# Side-chain swaps in a minibinder against an Azospirillum response regulator

The starting design is a 66-residue helical minibinder that lays its second and third helices against the target, a two-component system response regulator from Azospirillum (possibly just one domain of it).

Target: MRPAPASATIAIVEDDPIVRNSLGSLIRSFGYRISLFACAEDFLGSPPEGVGCLISDITMPGMSGLDLQIAVKARMPEMPVLLLTAFPDPRIRDRAMASGARMFLEKPVDPDDLQTILQRILRERDQT

Starting binder: MNSKLTKKLVKELKEKVKEVLENEKVSEQKRKDIKELSELMEEYEKEGKVSKDAVISALYYILRNP

Structure prediction before any mutation:
Amino acid sequence: MRPAPASATIAIVEDDPIVRNSLGSLIRSFGYRISLFACAEDFLGSPPEGVGCLISDITMPGMSGLDLQIAVKARMPEMPVLLLTAFPDPRIRDRAMASGARMFLEKPVDPDDLQTILQRILRERDQT
Amino acid sequence: MNSKLTKKLVKELKEKVKEVLENEKVSEQKRKDIKELSELMEEYEKEGKVSKDAVISALYYILRNP
Repeated sequence: MRPAPASATIAIVEDDPIVRNSLGSLIRSFGYRISLFACAEDFLGSPPEGVGCLISDITMPGMSGLDLQIAVKARMPEMPVLLLTAFPDPRIRDRAMASGARMFLEKPVDPDDLQTILQRILRERDQT
Repeated sequence: MNSKLTKKLVKELKEKVKEVLENEKVSEQKRKDIKELSELMEEYEKEGKVSKDAVISALYYILRNP
């Protein structure tokens, strides 16, 4: 029996190209396809098909990750969203979770934790 | 504008990149990803735009090999 398919696509929204490239490389090493976006507006303007999970930084120029979460929840309510921050604040965590984020995580994310989180999220989606 | 701490971390990241690329078990895709990261690092280093948080994140992510 196989769990979630290895070819699922993870979308990543991150304005720093060094972080975006290195996080993308990590997630690709887990066996997923990746789709990279430098800002929230680009993701919303051309959302790729087959995205199993969206990972977004919270603090970005222009549209924030919280704004993106709200827009995604309205347009794609079944899309799981992971929000990342270098500045974990309980009030920001509470807002993220209240707006429907699947998880709120501190940057940098432990790679083994991230792999486990993604496996669980995609397994849950595959079972519905 | 980079701080002295950020420049030290960039040097450490470059050394880790070399170590990963010398590993015979690194996949072709990982080699391409790491070469692209190196090019981005050099470009942003010249512009003074490399941040400590970005370097720390990159170190975390590239140390996890397939």

On binder helix 2, Leu37, Leu40, Met41 and Tyr44 gather around target Pro17 and Ile18, while Asp33 pairs with target Arg28. On binder helix 3, Ala54 meets target Ile18, Tyr60 and Tyr61 cover the area around target Leu26 and Pro108, and Arg64 forms a salt bridge with target Asp112.

All structures and binding effects here are computed, not measured. Each mutant is made from, and compared with, the best design so far, called the parent. Swaps always refer to the binder.

## Q29N/A54D

In terms of binding the target, Q29N/A54D presumably makes the binder far inferior to the parent. Binder Gln29 normally rests against target Arg28, and Ala54 against target Ile18, but the mutant cannot be placed reliably. A charge beside a hydrophobic side chain is a plausible culprit, though the shorter Asn29 may also cost something.

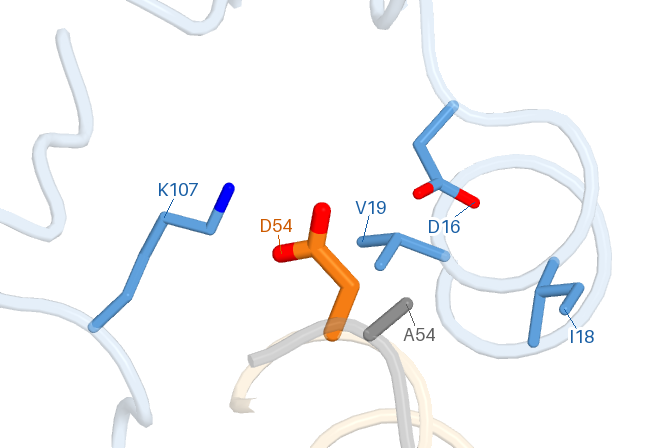
A54D, with the old side chain in gray, the new one in orange, and target Asp16, Ile18, Val19 and Lys107 in blue. Only one of the repeated predictions is pictured each time, with dashes for its possible hydrogen bonds; the description keeps to bonds found in a majority of the models.

## E39K/Y61F

E39K/Y61F likely gives a better binder than the parent. Binder Tyr61 touches target Ser22, Leu23, Leu26 and Pro108 and hydrogen-bonds to the backbone of target Val109. Phe61, lacking the hydroxyl, settles against target Ser25 and Leu26, and binder Leu37 and Tyr44 pick up contacts.

Binder position 39 makes no lasting contact either way, so I suspect the ring seats the helices better, although the charge reversal could contribute. Both swaps carry forward.

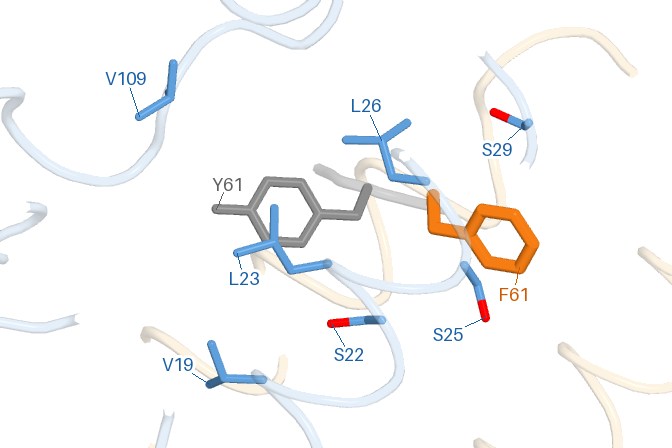
Y61F among target Ser22, Leu23, Ser25, Leu26 and Val109.

## L40I/F61S

If we introduce L40I/F61S, we can expect much looser binding. Binder Ile40 keeps leucine's contacts with target Pro17 and Ile18 and adds Asn21. Binder Ser61 still reaches target Leu26 and hydrogen-bonds to Ser25, but binder Tyr60 loses target Pro108 and Val109. A small polar group probably cannot replace the surface that a ring buries.

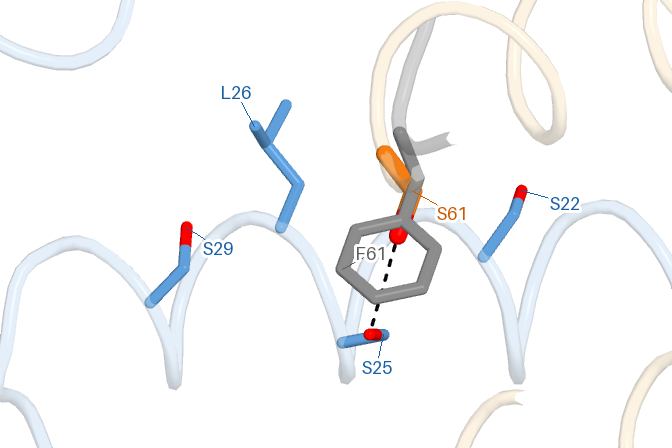
F61S beside target Ser22, Ser25, Leu26 and Ser29.

## D33A/L40Q/R64Q

D33A/L40Q/R64Q makes predicted binding far weaker, and no convincing complex emerges. The swaps remove the salt bridges from binder Asp33 to target Arg28 and from binder Arg64 to target Asp112. They also put a polar amide where binder Leu40 covers target Pro17 and Ile18. Any of these could matter.

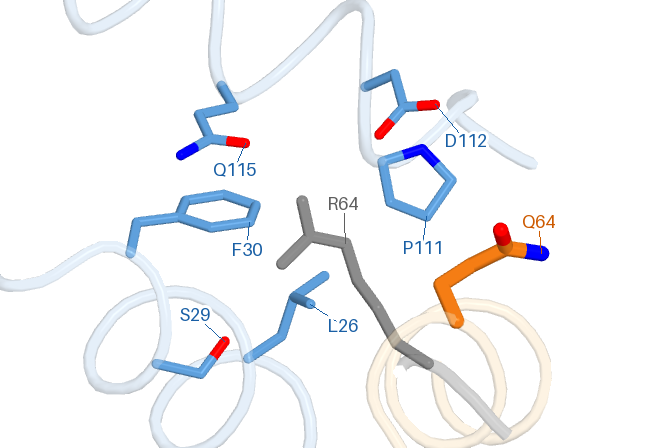
R64Q near target Phe30, Pro111, Asp112 and Gln115.

## D53L/F61S

The computed outcome of D53L/F61S is a large loss of binding. In the parent, Asp53 only grazes target Val19 and Ala86, while Phe61 lies against target Ser25 and Leu26. The mutant has no dependable placement. F61S recurs in a heavy loss, which points toward the missing ring without clearing D53L.

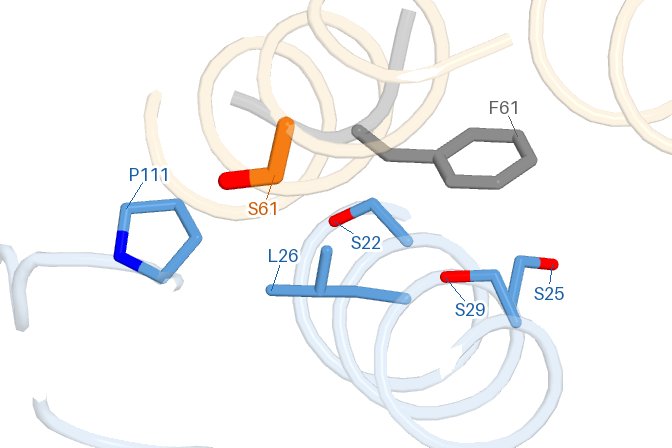
F61S, laid onto the parent's pose, near target Ser22, Ser25, Leu26 and Pro111.

## D33G/I56R/Y60R

Binding-wise, the D33G/I56R/Y60R mutant is predicted to be severely impaired, and its position on the target is uncertain. Binder Ile56 and Tyr60 both normally lean on target Pro108, with Tyr60 extending to target Val109 and Pro111. Arginines probably suit that nonpolar stretch poorly. Glycine also gives up the salt bridge to target Arg28 and may loosen helix 2.

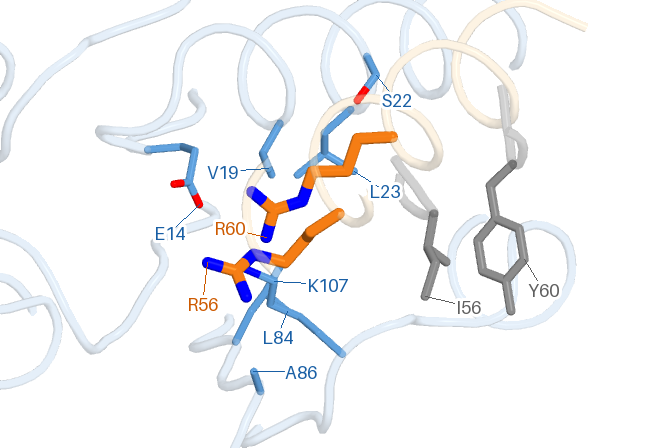
Y60R and I56R, laid onto the parent's pose, with target Glu14, Val19, Leu23 and Lys107.

## L37F/F61W/R64E

For binding the target, L37F/F61W/R64E is presumably far inferior to the parent. No reliable arrangement is found, so the old contacts are our only guide. Bigger side chains may crowd target Asn21 and Ser22, where binder Leu37 sits, or target Ser25 and Leu26, under binder Phe61. Glutamate would also turn the attraction to target Asp112 into repulsion.

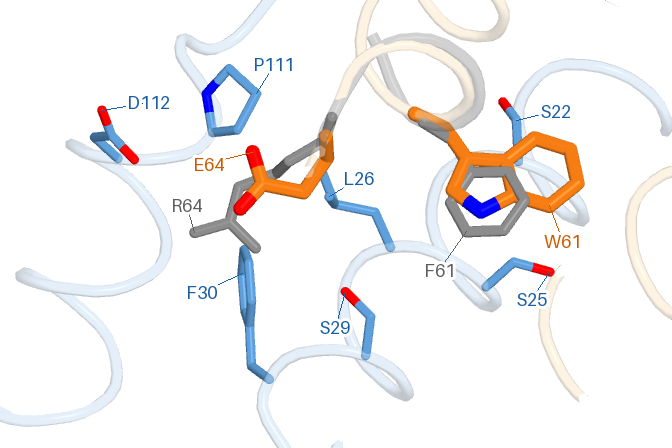
R64E and F61W with target Ser25, Leu26, Phe30, Pro111 and Asp112.

## I56Q/R64F

With I56Q/R64F, we likely have a better binder than the parent. Binder Phe64 gives up arginine's salt bridge to target Asp112 and hydrogen bond to Gln115, keeps target Phe30 and Pro111, and adds Leu26. These last three form a hydrophobic patch, and covering it may be worth more than polar bonds that compete with water.

Binder Gln56 touches target Pro108 as isoleucine does, and binder Asp53 gains a salt bridge to target Lys107, so the credit may be shared. This mutant becomes the parent.

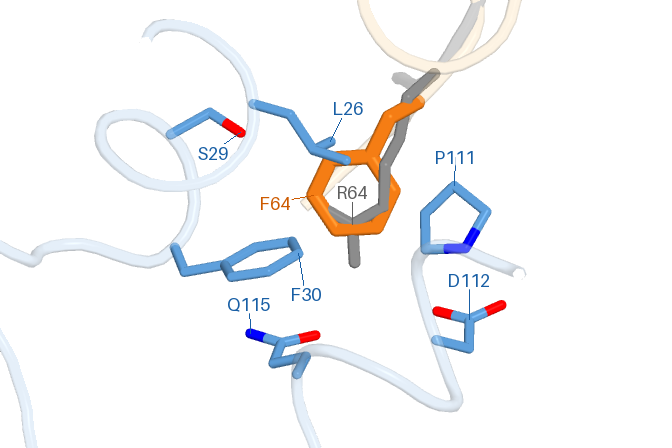
R64F with target Leu26, Phe30, Pro111, Asp112 and Gln115.

## A58K/F64L

Introduce A58K/F64L and the prediction is much looser binding, with no trustworthy docking. Leucine may fill the patch at target Leu26, Phe30 and Pro111 less well than binder Phe64. Alternatively, a long, charged lysine may not fit where binder Ala58 just brushes target Ser22. The two effects cannot be separated here.

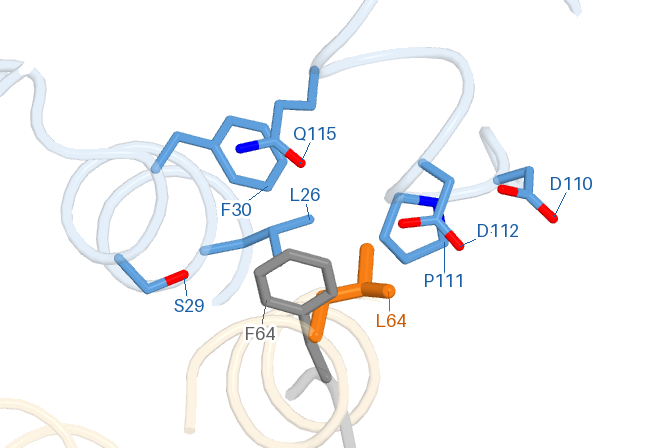
F64L, laid onto the parent's pose, near target Leu26, Phe30 and Pro111.

## S51T/S57T/Y60L

S51T/S57T/Y60L makes modelled binding stronger. Binder Ser57 rests on target Val19, whereas Thr57 also nestles against target Ser22 and Leu23, suggesting that its extra methyl fills a gap. Binder Leu60 holds target Pro108 and Pro111 while releasing Val109 and Asp110, so a ring seems unnecessary there.

Binder Thr51, in a loop, only skims target Asp16, as serine does. All three swaps carry forward, with their individual shares unknown.

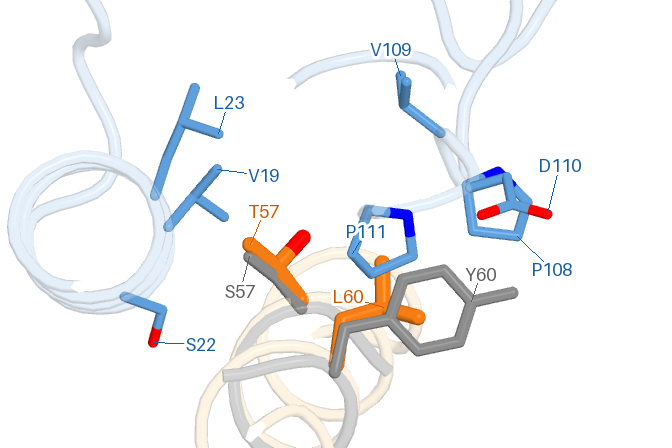
Y60L and S57T with target Val19, Ser22, Leu23, Pro108 and Pro111.

## V10I/Y44Q/A58L

The expected outcome of V10I/Y44Q/A58L is no real change in binding. Binder Gln44 keeps target Ile18 but loses tyrosine's contact with Pro17. Binder Leu58 reaches target Ile18 and Ser22, where alanine hardly makes contact, and position 10 on helix 1 stays out of the interface. Gains and losses may cancel, and the parent stays.

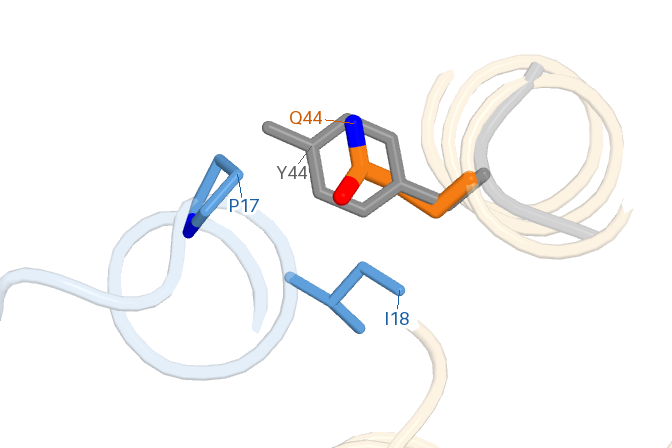
Y44Q beside target Pro17 and Ile18.

## L5E/M41L/A58L

Binding-wise, L5E/M41L/A58L is predicted to be essentially unchanged. Binder Leu41 takes over methionine's contact with target Ile18, binder Leu58 meets target Ser22, and position 5 stays clear of the target. None of these is kept. Leucine is again tolerated at 58, so size alone probably does not explain the A58K/F64L result.

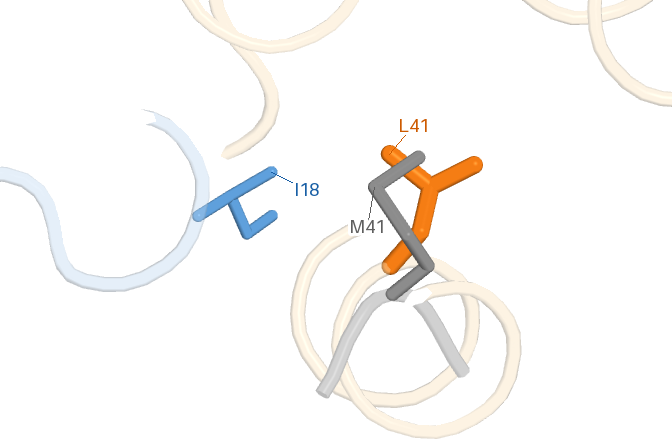
M41L next to target Ile18.

## L37R/F61Y

As a binder of this target, L37R/F61Y is presumably far inferior to the parent. Binder Leu37 only lightly touches target Ile18 and Ser22, while Arg37 hydrogen-bonds to target Ser22, Ser25 and the Asn21 backbone. Binder Tyr61 keeps the ring's contacts with target Ser25 and Leu26.

The contacts alone don't explain the loss. Stripping water from the arginine or the hydroxyl may cost more than the new bonds repay.

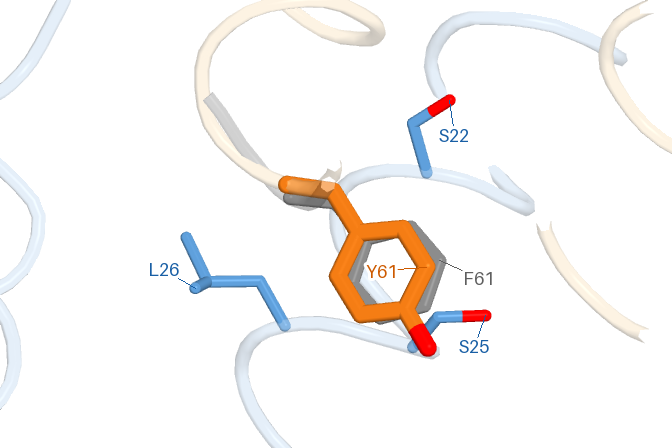
F61Y with target Ser22, Ser25 and Leu26.

## K16R/D53T

K16R/D53T makes computed binding about the same. Binder Asp53 pairs with target Lys107 but also sits near the negative charges of target Glu14 and Asp57. Thr53 still touches that lysine and sheds both the attraction and the repulsion, which may be an even trade. Binder position 16 has no steady contact with either side chain, and the parent stands.

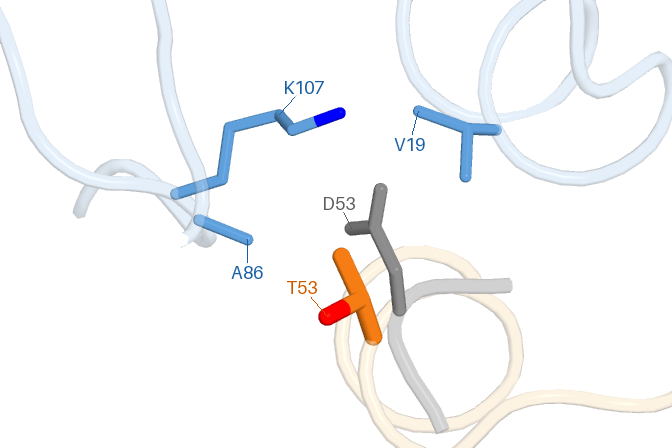
D53T near target Val19, Ala86 and Lys107.

## N2L/V26I

The predicted outcome of N2L/V26I is no real change in binding. Both positions lie in binder loops and make no persistent target contact before or after, which fits a neutral result. Neither swap is kept.

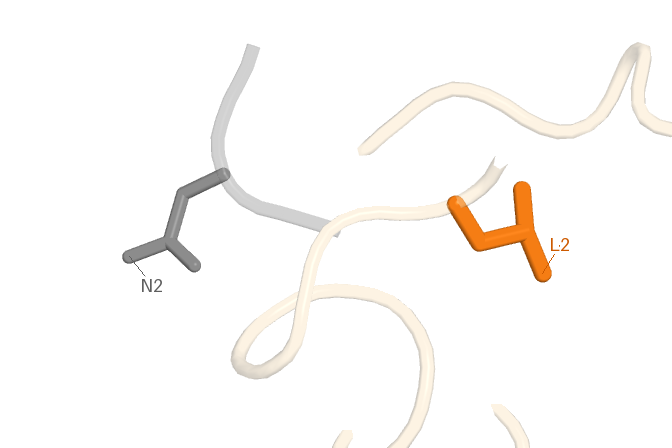
N2L, with the parent laid onto the mutant's pose and no target residue close enough to draw.

## V26I/Y44Q

Binding-wise, V26I/Y44Q is modelled as about unchanged. Binder Gln44 here touches both target Pro17 and Ile18, as tyrosine does, and binder Ile26 remains out of contact. Binder Asp33 loses its hydrogen bond to target Ser25, while binder Asp53 is no longer close to target Glu14. The ring at 44 again appears dispensable, and the parent is retained.

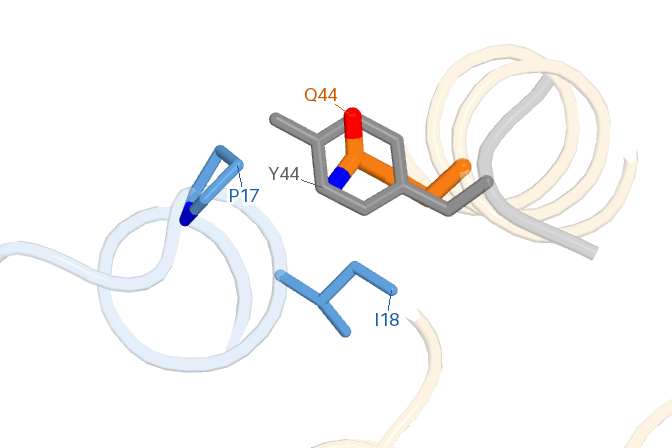
Y44Q against target Pro17 and Ile18.

## The final design and what this target wants

The best design carries E39K/S51T/I56Q/S57T/Y60L/Y61F/R64F. It is predicted to bind far better than the start, with a confidently modelled interface.

Final binder: MNSKLTKKLVKELKEKVKEVLENEKVSEQKRKDIKELSKLMEEYEKEGKVTKDAVQTALLFILFNP

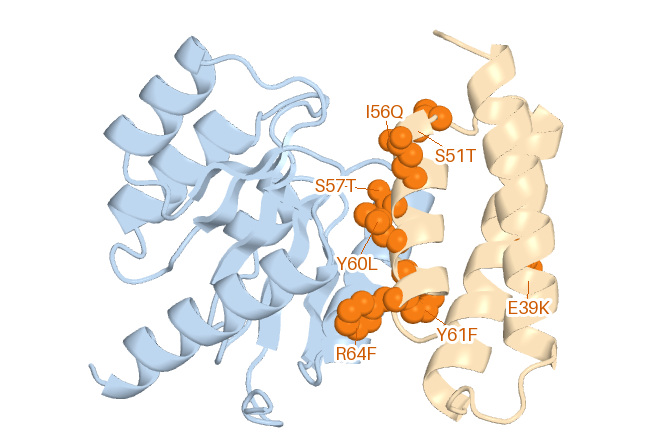
The final complex, with the target in pale blue, the binder in pale orange and the side chains that differ from the start as orange spheres.

The predictions favor a largely nonpolar face on binder helix 3: phenylalanine at 61 over target Ser25 and Leu26, phenylalanine at 64 over target Leu26, Phe30 and Pro111, leucine at 60 against target Pro108 and Pro111, and threonine at 57 against target Val19, Ser22 and Leu23.

They also favor keeping binder Leu40, Met41 and Ala54 around target Pro17 and Ile18, and binder Asp33 paired with target Arg28. The binder appears to have room for leucine at 41 or 58, glutamine at 44 and threonine at 53.

The predictions disfavor serine at binder position 61, new charges at 37, 54, 56, 58 or 60, and glutamate at 64. Since every swap comes with others, these are leads rather than isolated effects. Overall, well-fitted nonpolar contact is predicted to serve this target better than extra hydrogen bonds.